# Design review of a minibinder against a VapC family toxin

The target was a type II toxin-antitoxin system VapC family toxin from Pseudomonadota.

Target sequence: MIGLDTNVLVRLLTADDENQLEAATRMMTPFEGIAHSFYINDMVLVELVWVLRRLYGFAREDCLLAIQALLNSDAYAFEDRARLAVILNLCKEQEHDFADAMIVFKNTAASCEYTATFDKAMSGLLYVKVI

Starting binder sequence: MRRRRERVAFLVEFRYKKTGRVTYVAIFPADDDDDDEDVNEEKARRRAERYERRFLKQLPNFTATITKIRLRR

In silico complex, binder last:
């Protein structure tokens, strides 16, 4: 199993650099037909959304679609696939920011009583306290 | 100028021939600049088609589908 950084994943998703895309696809060749060969951690997912929005002009909904497409692909393994699926559905239904939801859900998974924040927009997520 | 409620994108899915399962994906949103929506859609389609050809040249045991999707909000 091979870990991916954000830039490799961006090349695969957007194909905006021919040489780096060719290198990435060459890396993938030995794993052809092997499920869950490439690991995407939660830090990479959060950075991916930021890069796609800020540098590639993706709308919020495009970023959520991209993450859903990665979840639907059998090439990738994640830290917690079930948690990620819940976060995606929540963000689509309730318009929460993806990074905010990731922060709150990971803090809750670590048995934090609540997530403290100055951001009133986060108050709609469970176990959040605006201070 | 009002923003449209929909944005076009092209989703490319690569399926492994032996399993029929989606293995890799790419997404090509149409640019959201002020001009020529048909031109921006066609540019995104051409980028998706170019990626499809390059991917399948490198990994010929996959098949590909390109789907135009509409994203809201």
């Amino acid at each position: 199993m091979i870990g991916l950084d954000t830039n490799v994943l961006v090349r695969l998703l957007t194909a905006d650099d021919e040489n780096q895309l060719e290198a990435a696809t060459r890396m993938m060749t030995p794993f052809e037909g092997i499920a869950h060969s490439f690991y995407i951690n939660d830090m990479v997912l959060v950075e991916l959304v930021w890069v796609l929005r800020r540098l590639y002009g993706f709308a919020r909904e495009d970023c959520l679609l991209a993450i859903q497409a990665l979840l639907n692909s059998d090439a990738y393994a994640f830290e917690d696939r079930a948690r990620l699926a819940v976060i995606l559905n929540l963000c689509k239904e309730q318009e929460h920011d993806f990074a905010d939801a990731m922060i709150v859900f990971k803090n809750t998974a670590a048995s934090c009583e609540y997530t403290a924040t100055f951001d009133k927009a986060m108050s709609g997520l469970l176990y959040v306290k605006v201070i | 100028m009002r923003r449209r409620r929909e944005r076009v994108a092209f989703l490319v899915e690569f399926r492994y021939k032996k399993t029929g399962r989606v293995t890799y994906v790419a997404i090509f949103p149409a640019d959201d600049d002020d001009d020529d929506e048909d031109v921006n859609e066609e540019k995104a389609r051409r980028r998706a088609e170019r990626y499809e050809r390059r991917f399948l040249k490198q990994l010929p045991n996959f098949t590909a589908t390109i789907t135009k999707i509409r994203l809201r909000r």

All structures and binding effects here were predicted rather than measured, so experiments could tell a different story.

## The binder's helix and first strand

Trial 1 made the swaps Gln58Thr/Leu59Met at the end of the binder's helix, where Gln58 lay against target Thr25 and Leu59 against target Thr29. Predicted affinity rose sharply, and the variant became the running best. Thr58 kept the Thr25 contact, while Met59 spread across target Thr25, Met28 and Glu32. A longer, flexible side chain may have followed this helical surface better than leucine, although neither swap was tested alone.

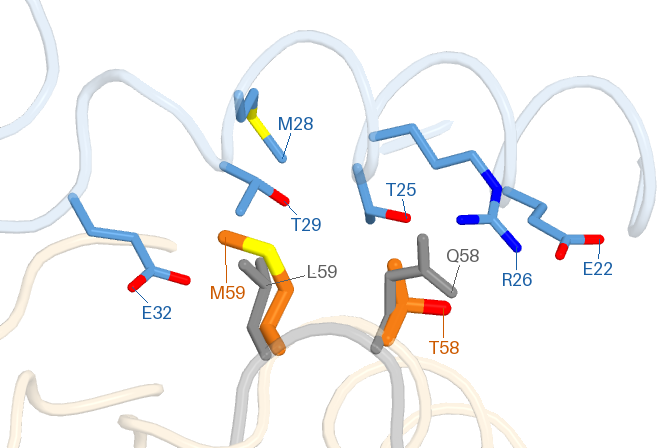
Gln58Thr/Leu59Met near target Thr25, Met28, Thr29 and Glu32, with old side chains in gray, new ones in orange and target residues in blue. Dashes in these pictures mark polar contacts in a single prediction; only those that persist from model to model count as bonds in the text.

Trial 2 introduced Tyr16Lys in the first strand, replacing a ring that rested on target Glu32 and Gly33. The variant scored far below the running best and was dropped. It could not be placed on the target with confidence. Lysine might seem a natural partner for glutamate, but this target loop probably favored the broad packing surface of tyrosine.

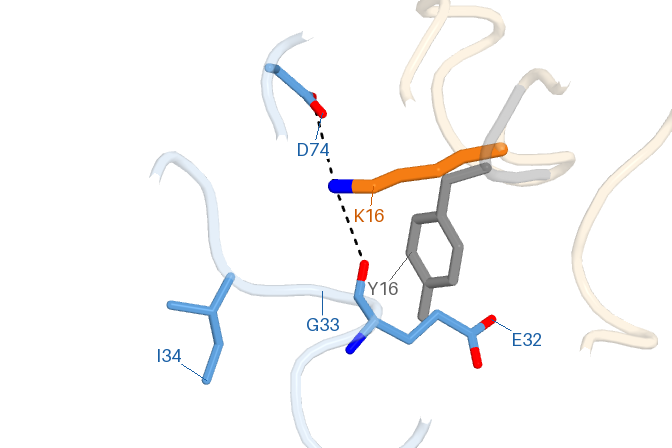
Tyr16Lys beside target Glu32, Gly33, Ile34 and Asp74.

In trial 3, Glu41Asp shortened a helix residue that had no consistent contact with the target. The modelled interface improved, and the swap was kept. Asp41 made no consistent contact either, and binder Thr58 and Met59 lost their packing against target Thr25 and Glu32, respectively. The contacts did not explain the gain.

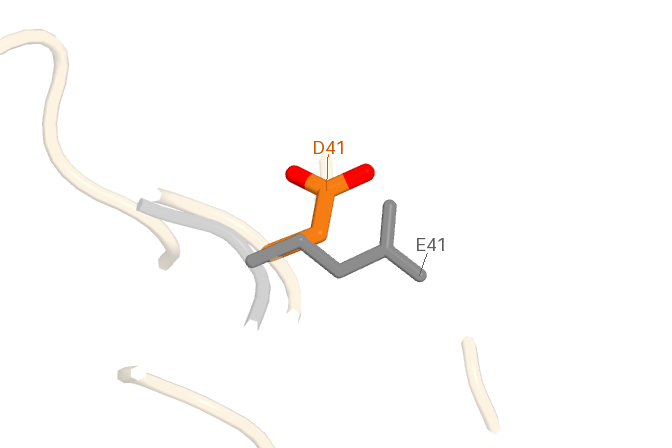
Glu41Asp, with no target residue near enough to be drawn.

## The second strand and its neighbors

Trial 4 tested Ala26Phe in the second strand, where the alanine touched target Leu13. The swap was predicted to diminish binding greatly and was discarded. Phe26 reached target Leu12 as well as Leu13, but neighboring binder Ile27 lost its backbone-to-backbone hydrogen bond with Leu13. The ring probably needed more room than the site offered and pushed the strand out of position.

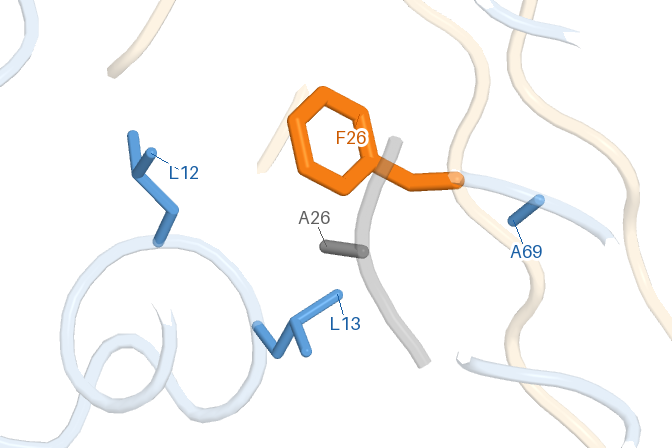
Ala26Phe among target Leu12, Leu13 and Ala69.

Trial 5 combined Arg21Met/Ala26Thr/Pro29Lys. Arg21, in the loop before the second strand, had formed a salt bridge with target Asp74; Ala26 had touched target Leu13, and Pro29 target Phe58 and Asp62. Predicted affinity was essentially unchanged, so the running best stood.

Met21 traded the salt bridge for packing on target Gly33, Ile34, Ala35, Asp74 and Ala75. Thr26 touched target Leu13 and Thr14 and hydrogen-bonded to the Leu12 backbone, while Lys29 kept proline's partners and added target Gly57. The backbone bond from binder Ile27 survived, suggesting that position 26 had room for a small side chain, although gains and losses among the swaps could have cancelled.

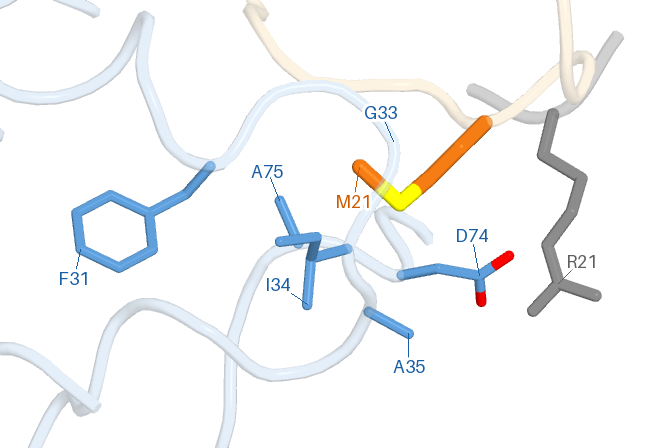
Arg21Met with target Gly33, Ile34, Ala35, Asp74 and Ala75.

Trial 6 brought together Arg21Lys/Thr23Gly/Tyr51His. Arg21 had paired with target Asp74, and Thr23 had leaned on target Ala75. From the helix, Tyr51 had touched target Ala15 and Leu21 and hydrogen-bonded to the Leu12 backbone. The result was a better predicted binder, and all three swaps were carried forward.

Lys21 lay against target Asp74 without a salt bridge, and His51 retained only target Ala15. Gly23 gained a backbone hydrogen bond to target Ser73, on which binder Val22 now packed. Removing the side chain at position 23 may have let the strand approach this target loop more closely, but the credit could not be assigned to any one swap.

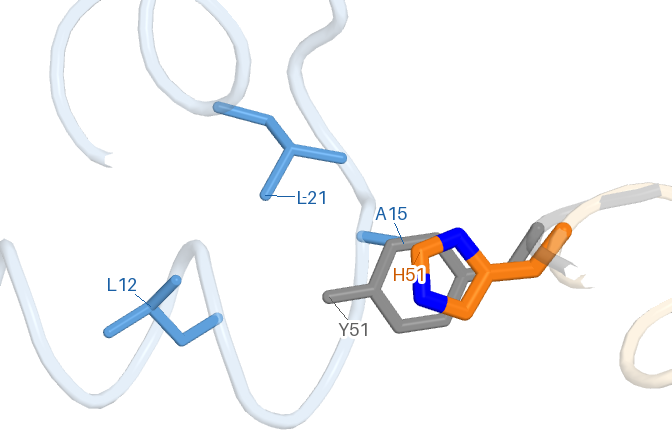
Tyr51His near target Leu12, Ala15 and Leu21.

Trial 7 made the swap Ile27Leu, at a second-strand residue nestled against target Phe58, Leu65 and Ala66. It scored about level with the running best and was not adopted. Leu27 preserved the backbone bond to target Leu13 and the packing on Leu65 and Ala66, exchanging Phe58 for Asp62. This largely nonpolar patch seemed to accept either branching pattern.

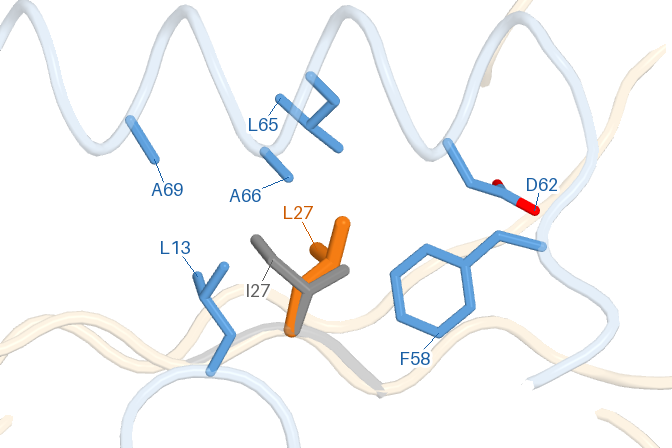
Ile27Leu among target Leu13, Phe58, Asp62, Leu65 and Ala66.

Trial 8 applied Tyr16Lys to the updated running best, whose tyrosine still covered target Glu32 and Gly33. Predicted affinity fell, and tyrosine stayed. Lys16 formed a salt bridge with target Asp74 and a hydrogen bond to the Glu32 backbone, but the ring's packing was gone, as was the hydrogen bond from binder Asn61 to Glu32. Together with trial 2, this suggested that polar contacts were a poor substitute for the ring, perhaps because exposed charges are already well satisfied by water.

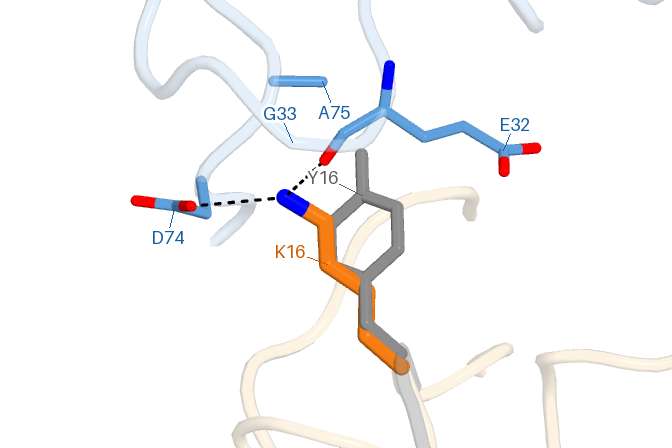
Tyr16Lys with target Glu32, Gly33, Asp74 and Ala75.

## Around target Phe58, Glu61 and Asp62

Trial 9 changed the far end of the second strand with Phe28Leu/Pro29Ala. Phe28 had only grazed target Thr14 and Ala15, whereas Pro29 had sat on target Phe58 and Asp62. The modelled interface deteriorated badly, and the pair was rejected. No reliable bound arrangement emerged. The aromatic ring may have supported the binder's fold, or proline's rigidity may have shaped the strand; the trial could not separate these ideas.

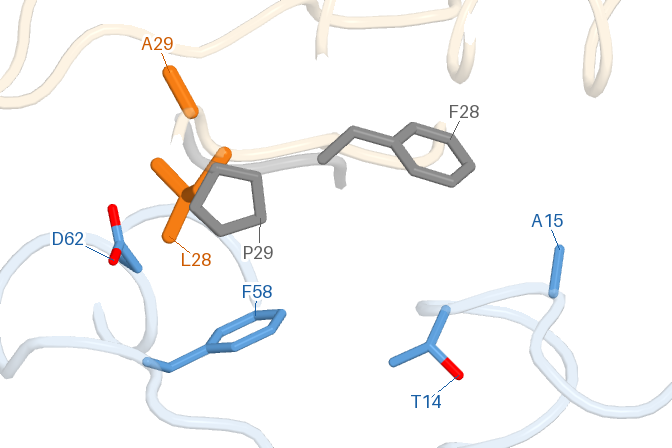
Phe28Leu/Pro29Ala overlaid on the earlier design's pose, near target Thr14, Ala15, Phe58 and Asp62.

In trial 10, Leu71Tyr enlarged a third-strand residue that touched target Glu61. Predicted affinity held steady, and leucine was retained. Tyr71 contacted target Leu65 in addition to Glu61, so the site apparently had space for a ring but drew little benefit from the extra packing.

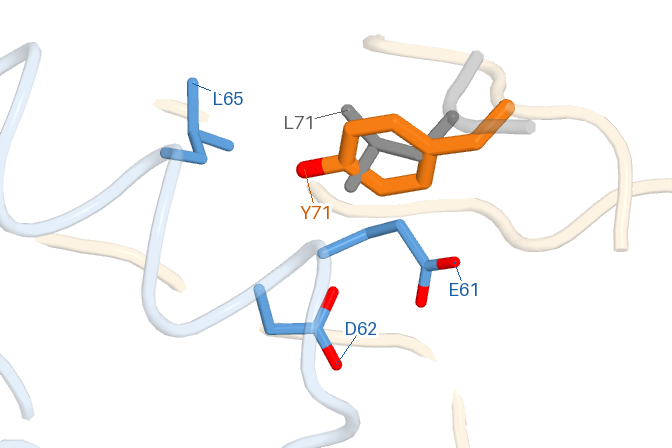
Leu71Tyr beside target Glu61, Asp62 and Leu65.

Trial 11 tested Arg7His/Pro29Phe. Arg7, in the first strand, had lain against target Ala59 and formed a salt bridge with Asp62, while Pro29 had touched target Phe58 and Asp62. This was a much poorer predicted binder and was set aside. His7 made only a hydrogen bond to Asp62, and Phe29 kept proline's partners. Farther away, binder Gly23 lost its bond to target Ser73, and binder Tyr16 its packing on target Glu32. Losing the long, charged arginine or adding a rigid ring may have shifted the whole binder.

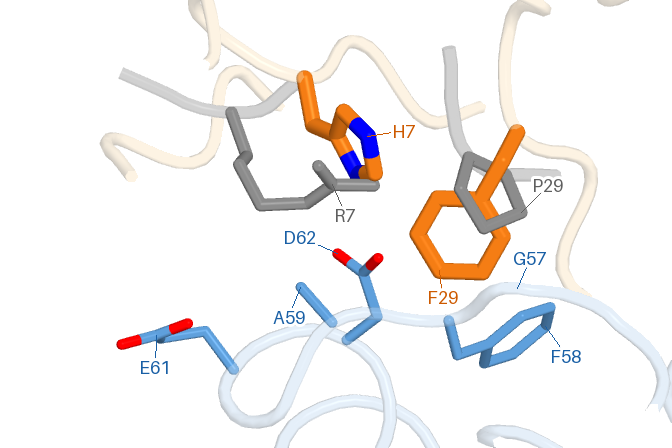
Arg7His/Pro29Phe near target Gly57, Phe58, Ala59 and Asp62.

Trial 12 introduced Arg72Tyr near the binder's C-terminus, where the arginine just brushed target Glu61. Predicted affinity fell steeply, leaving the running best in place. The variant's position on the target was uncertain, and so faint an original contact did not explain so large a loss. Longer-range attraction to the nearby acidic target residues may have mattered.

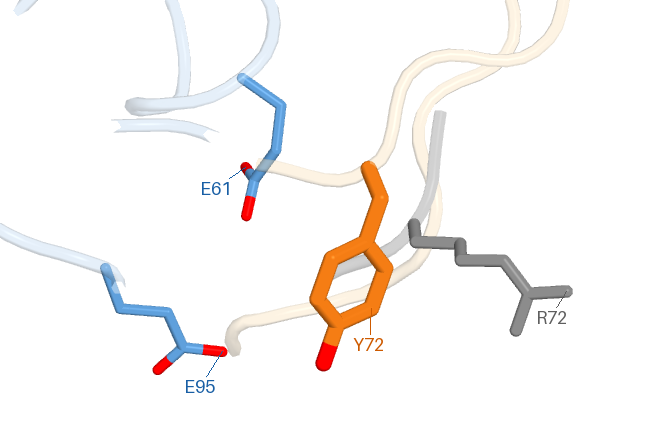
Arg72Tyr superimposed on the earlier design's pose, with target Glu61 and Glu95.

## The target loops at Glu32 and Ser73

Trial 13 combined Leu11Ile/Tyr16Ala/Arg72Ala. Leu11, in the first strand, had made marginal contact with target Ala69, as had Arg72 with target Glu61, while Tyr16 had covered target Glu32 and Gly33. The variant scored far below the running best and was not kept.

Ile11 and Ala72 remained marginal, and Ala16 had no stable contact with the target. Binder Val22 lost its packing on target Ser73, and binder Gly23 its hydrogen bond to the same residue. Removal of the tyrosine ring was a plausible cause, given both lysine trials, but trial 12 suggested that losing Arg72 could also have contributed.

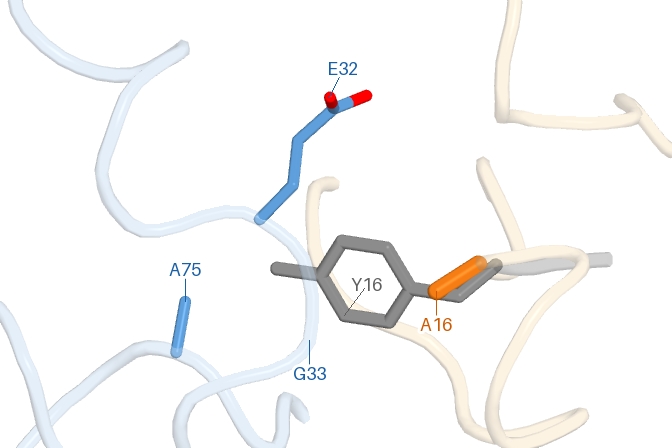
Tyr16Ala beside target Glu32, Gly33 and Ala75.

Trial 14 made the swaps Gly23Ala/Arg73Asn. Gly23 had hydrogen-bonded through its backbone to target Ser73, and the terminal Arg73 had skimmed target Glu61 and Glu95. The pair was predicted to diminish binding and was dropped. Ala23 lost the hydrogen bond and only lightly touched the target loop from Ser73 to Tyr76, while Asn73 made no lasting contact. Even a methyl group may have hindered the close approach of the backbone, although the lost terminal charge was another possible cause.

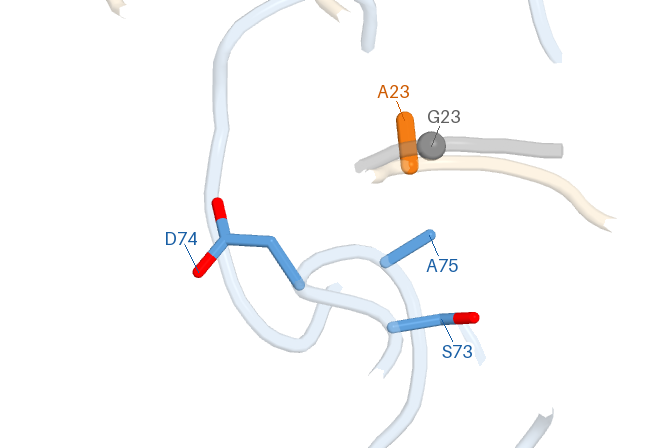
Gly23Ala next to target Ser73, Asp74 and Ala75.

In trial 15, Phe62Asn replaced a third-strand ring that lay against target Glu32. The modelled interface deteriorated severely, so phenylalanine stayed. The complex was too uncertain for new contacts to be read. A small polar side chain probably could not replace the ring's packing, whether against the target or within the binder.

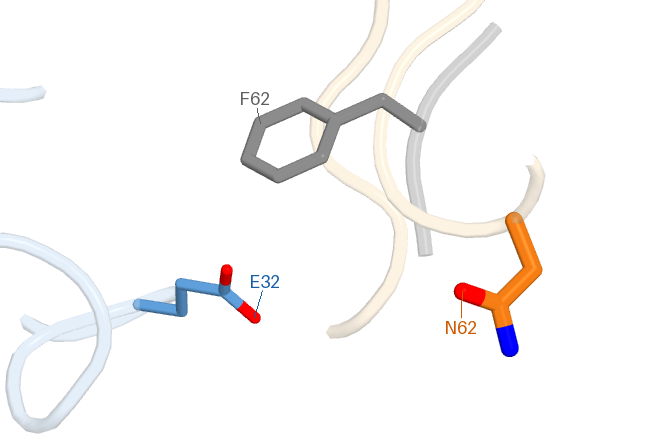
Phe62Asn laid over the earlier design's pose, beside target Glu32.

## Around target Leu13 and Asp62

Trial 16 tested Ala26Met, at the second-strand alanine facing target Leu13. The variant was a far poorer predicted binder and was discarded. It yielded no dependable placement on the target. With phenylalanine also disfavored and threonine apparently tolerated, the likeliest reading was a size limit that even a flexible side chain could not evade.

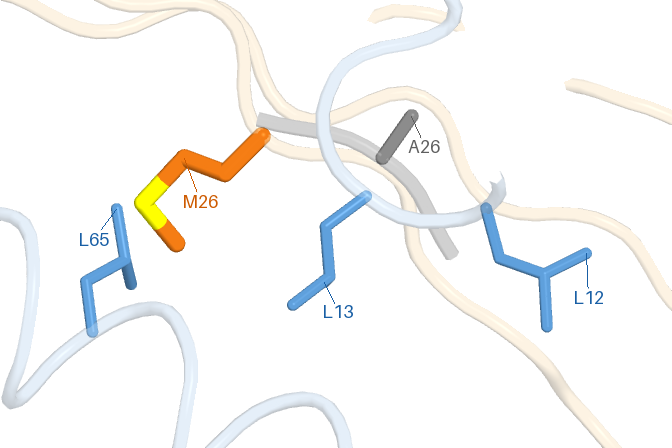
Ala26Met overlaid on the earlier design's pose, among target Leu12, Leu13 and Leu65.

Trial 17 introduced Arg7Met/Phe28Met. Arg7 had touched target Ala59 and paired with Asp62, and Phe28 had lain at the fringe of target Thr14 and Ala15. Predicted affinity fell sharply, and neither swap was adopted. No trustworthy binding geometry was obtained. Methionine cannot form a salt bridge, so the result fitted trial 11, but the loss of Phe28 equally echoed trial 9, and neither position was ever changed alone.

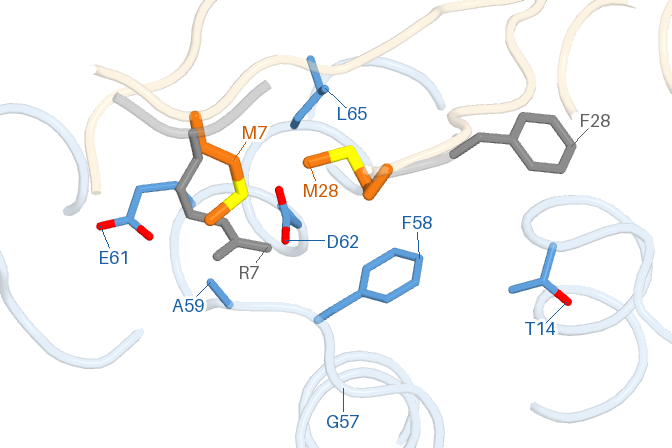
Arg7Met/Phe28Met superimposed on the earlier design's pose, near target Thr14, Phe58, Ala59 and Asp62.

## The whole interface

The best design overall came from trial 6 and carried Arg21Lys/Thr23Gly/Glu41Asp/Tyr51His/Gln58Thr/Leu59Met. It scored far above the starting design, and its interface was modelled with confidence.

Final binder sequence: MRRRRERVAFLVEFRYKKTGKVGYVAIFPADDDDDDEDVNDEKARRRAERHERRFLKTMPNFTATITKIRLRR

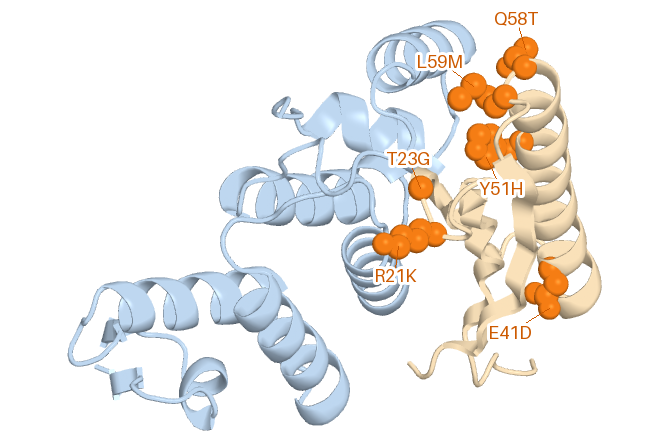
The final complex, with the target in pale blue, the binder in pale orange and side chains that differ from the start as orange spheres.

The predictions favored a binder whose second strand and preceding loop lay close enough for backbone hydrogen bonds, from Val22 and Gly23 to the target loop at Ser73 and Asp74, and from Ile27 to target Leu13. That arrangement went with glycine at binder position 23, a small residue at 26, and isoleucine or leucine at 27 against target Leu65 and Ala66. Binder Tyr24, never varied, added packing on target Leu12, Thr25 and Met28.

Around this strand, the predictions favored aromatic rings at binder positions 16 and 62 against target Glu32, and arginine at 72. They also supported keeping binder Phe28 and the salt bridge from Arg7 to target Asp62, though only through combined swaps; Pro29 was the cautious choice, with lysine tolerated in one combination. Binder position 71 accepted leucine or tyrosine. Thr58 and Met59 were worth keeping as a pair for their large predicted gain, even though neither remained a steady contact in the final model. The changes to avoid, on these predictions, were bulk at position 26, removal of the rings facing target Glu32, and trading Tyr16 for a positive charge merely because acidic residues lay nearby.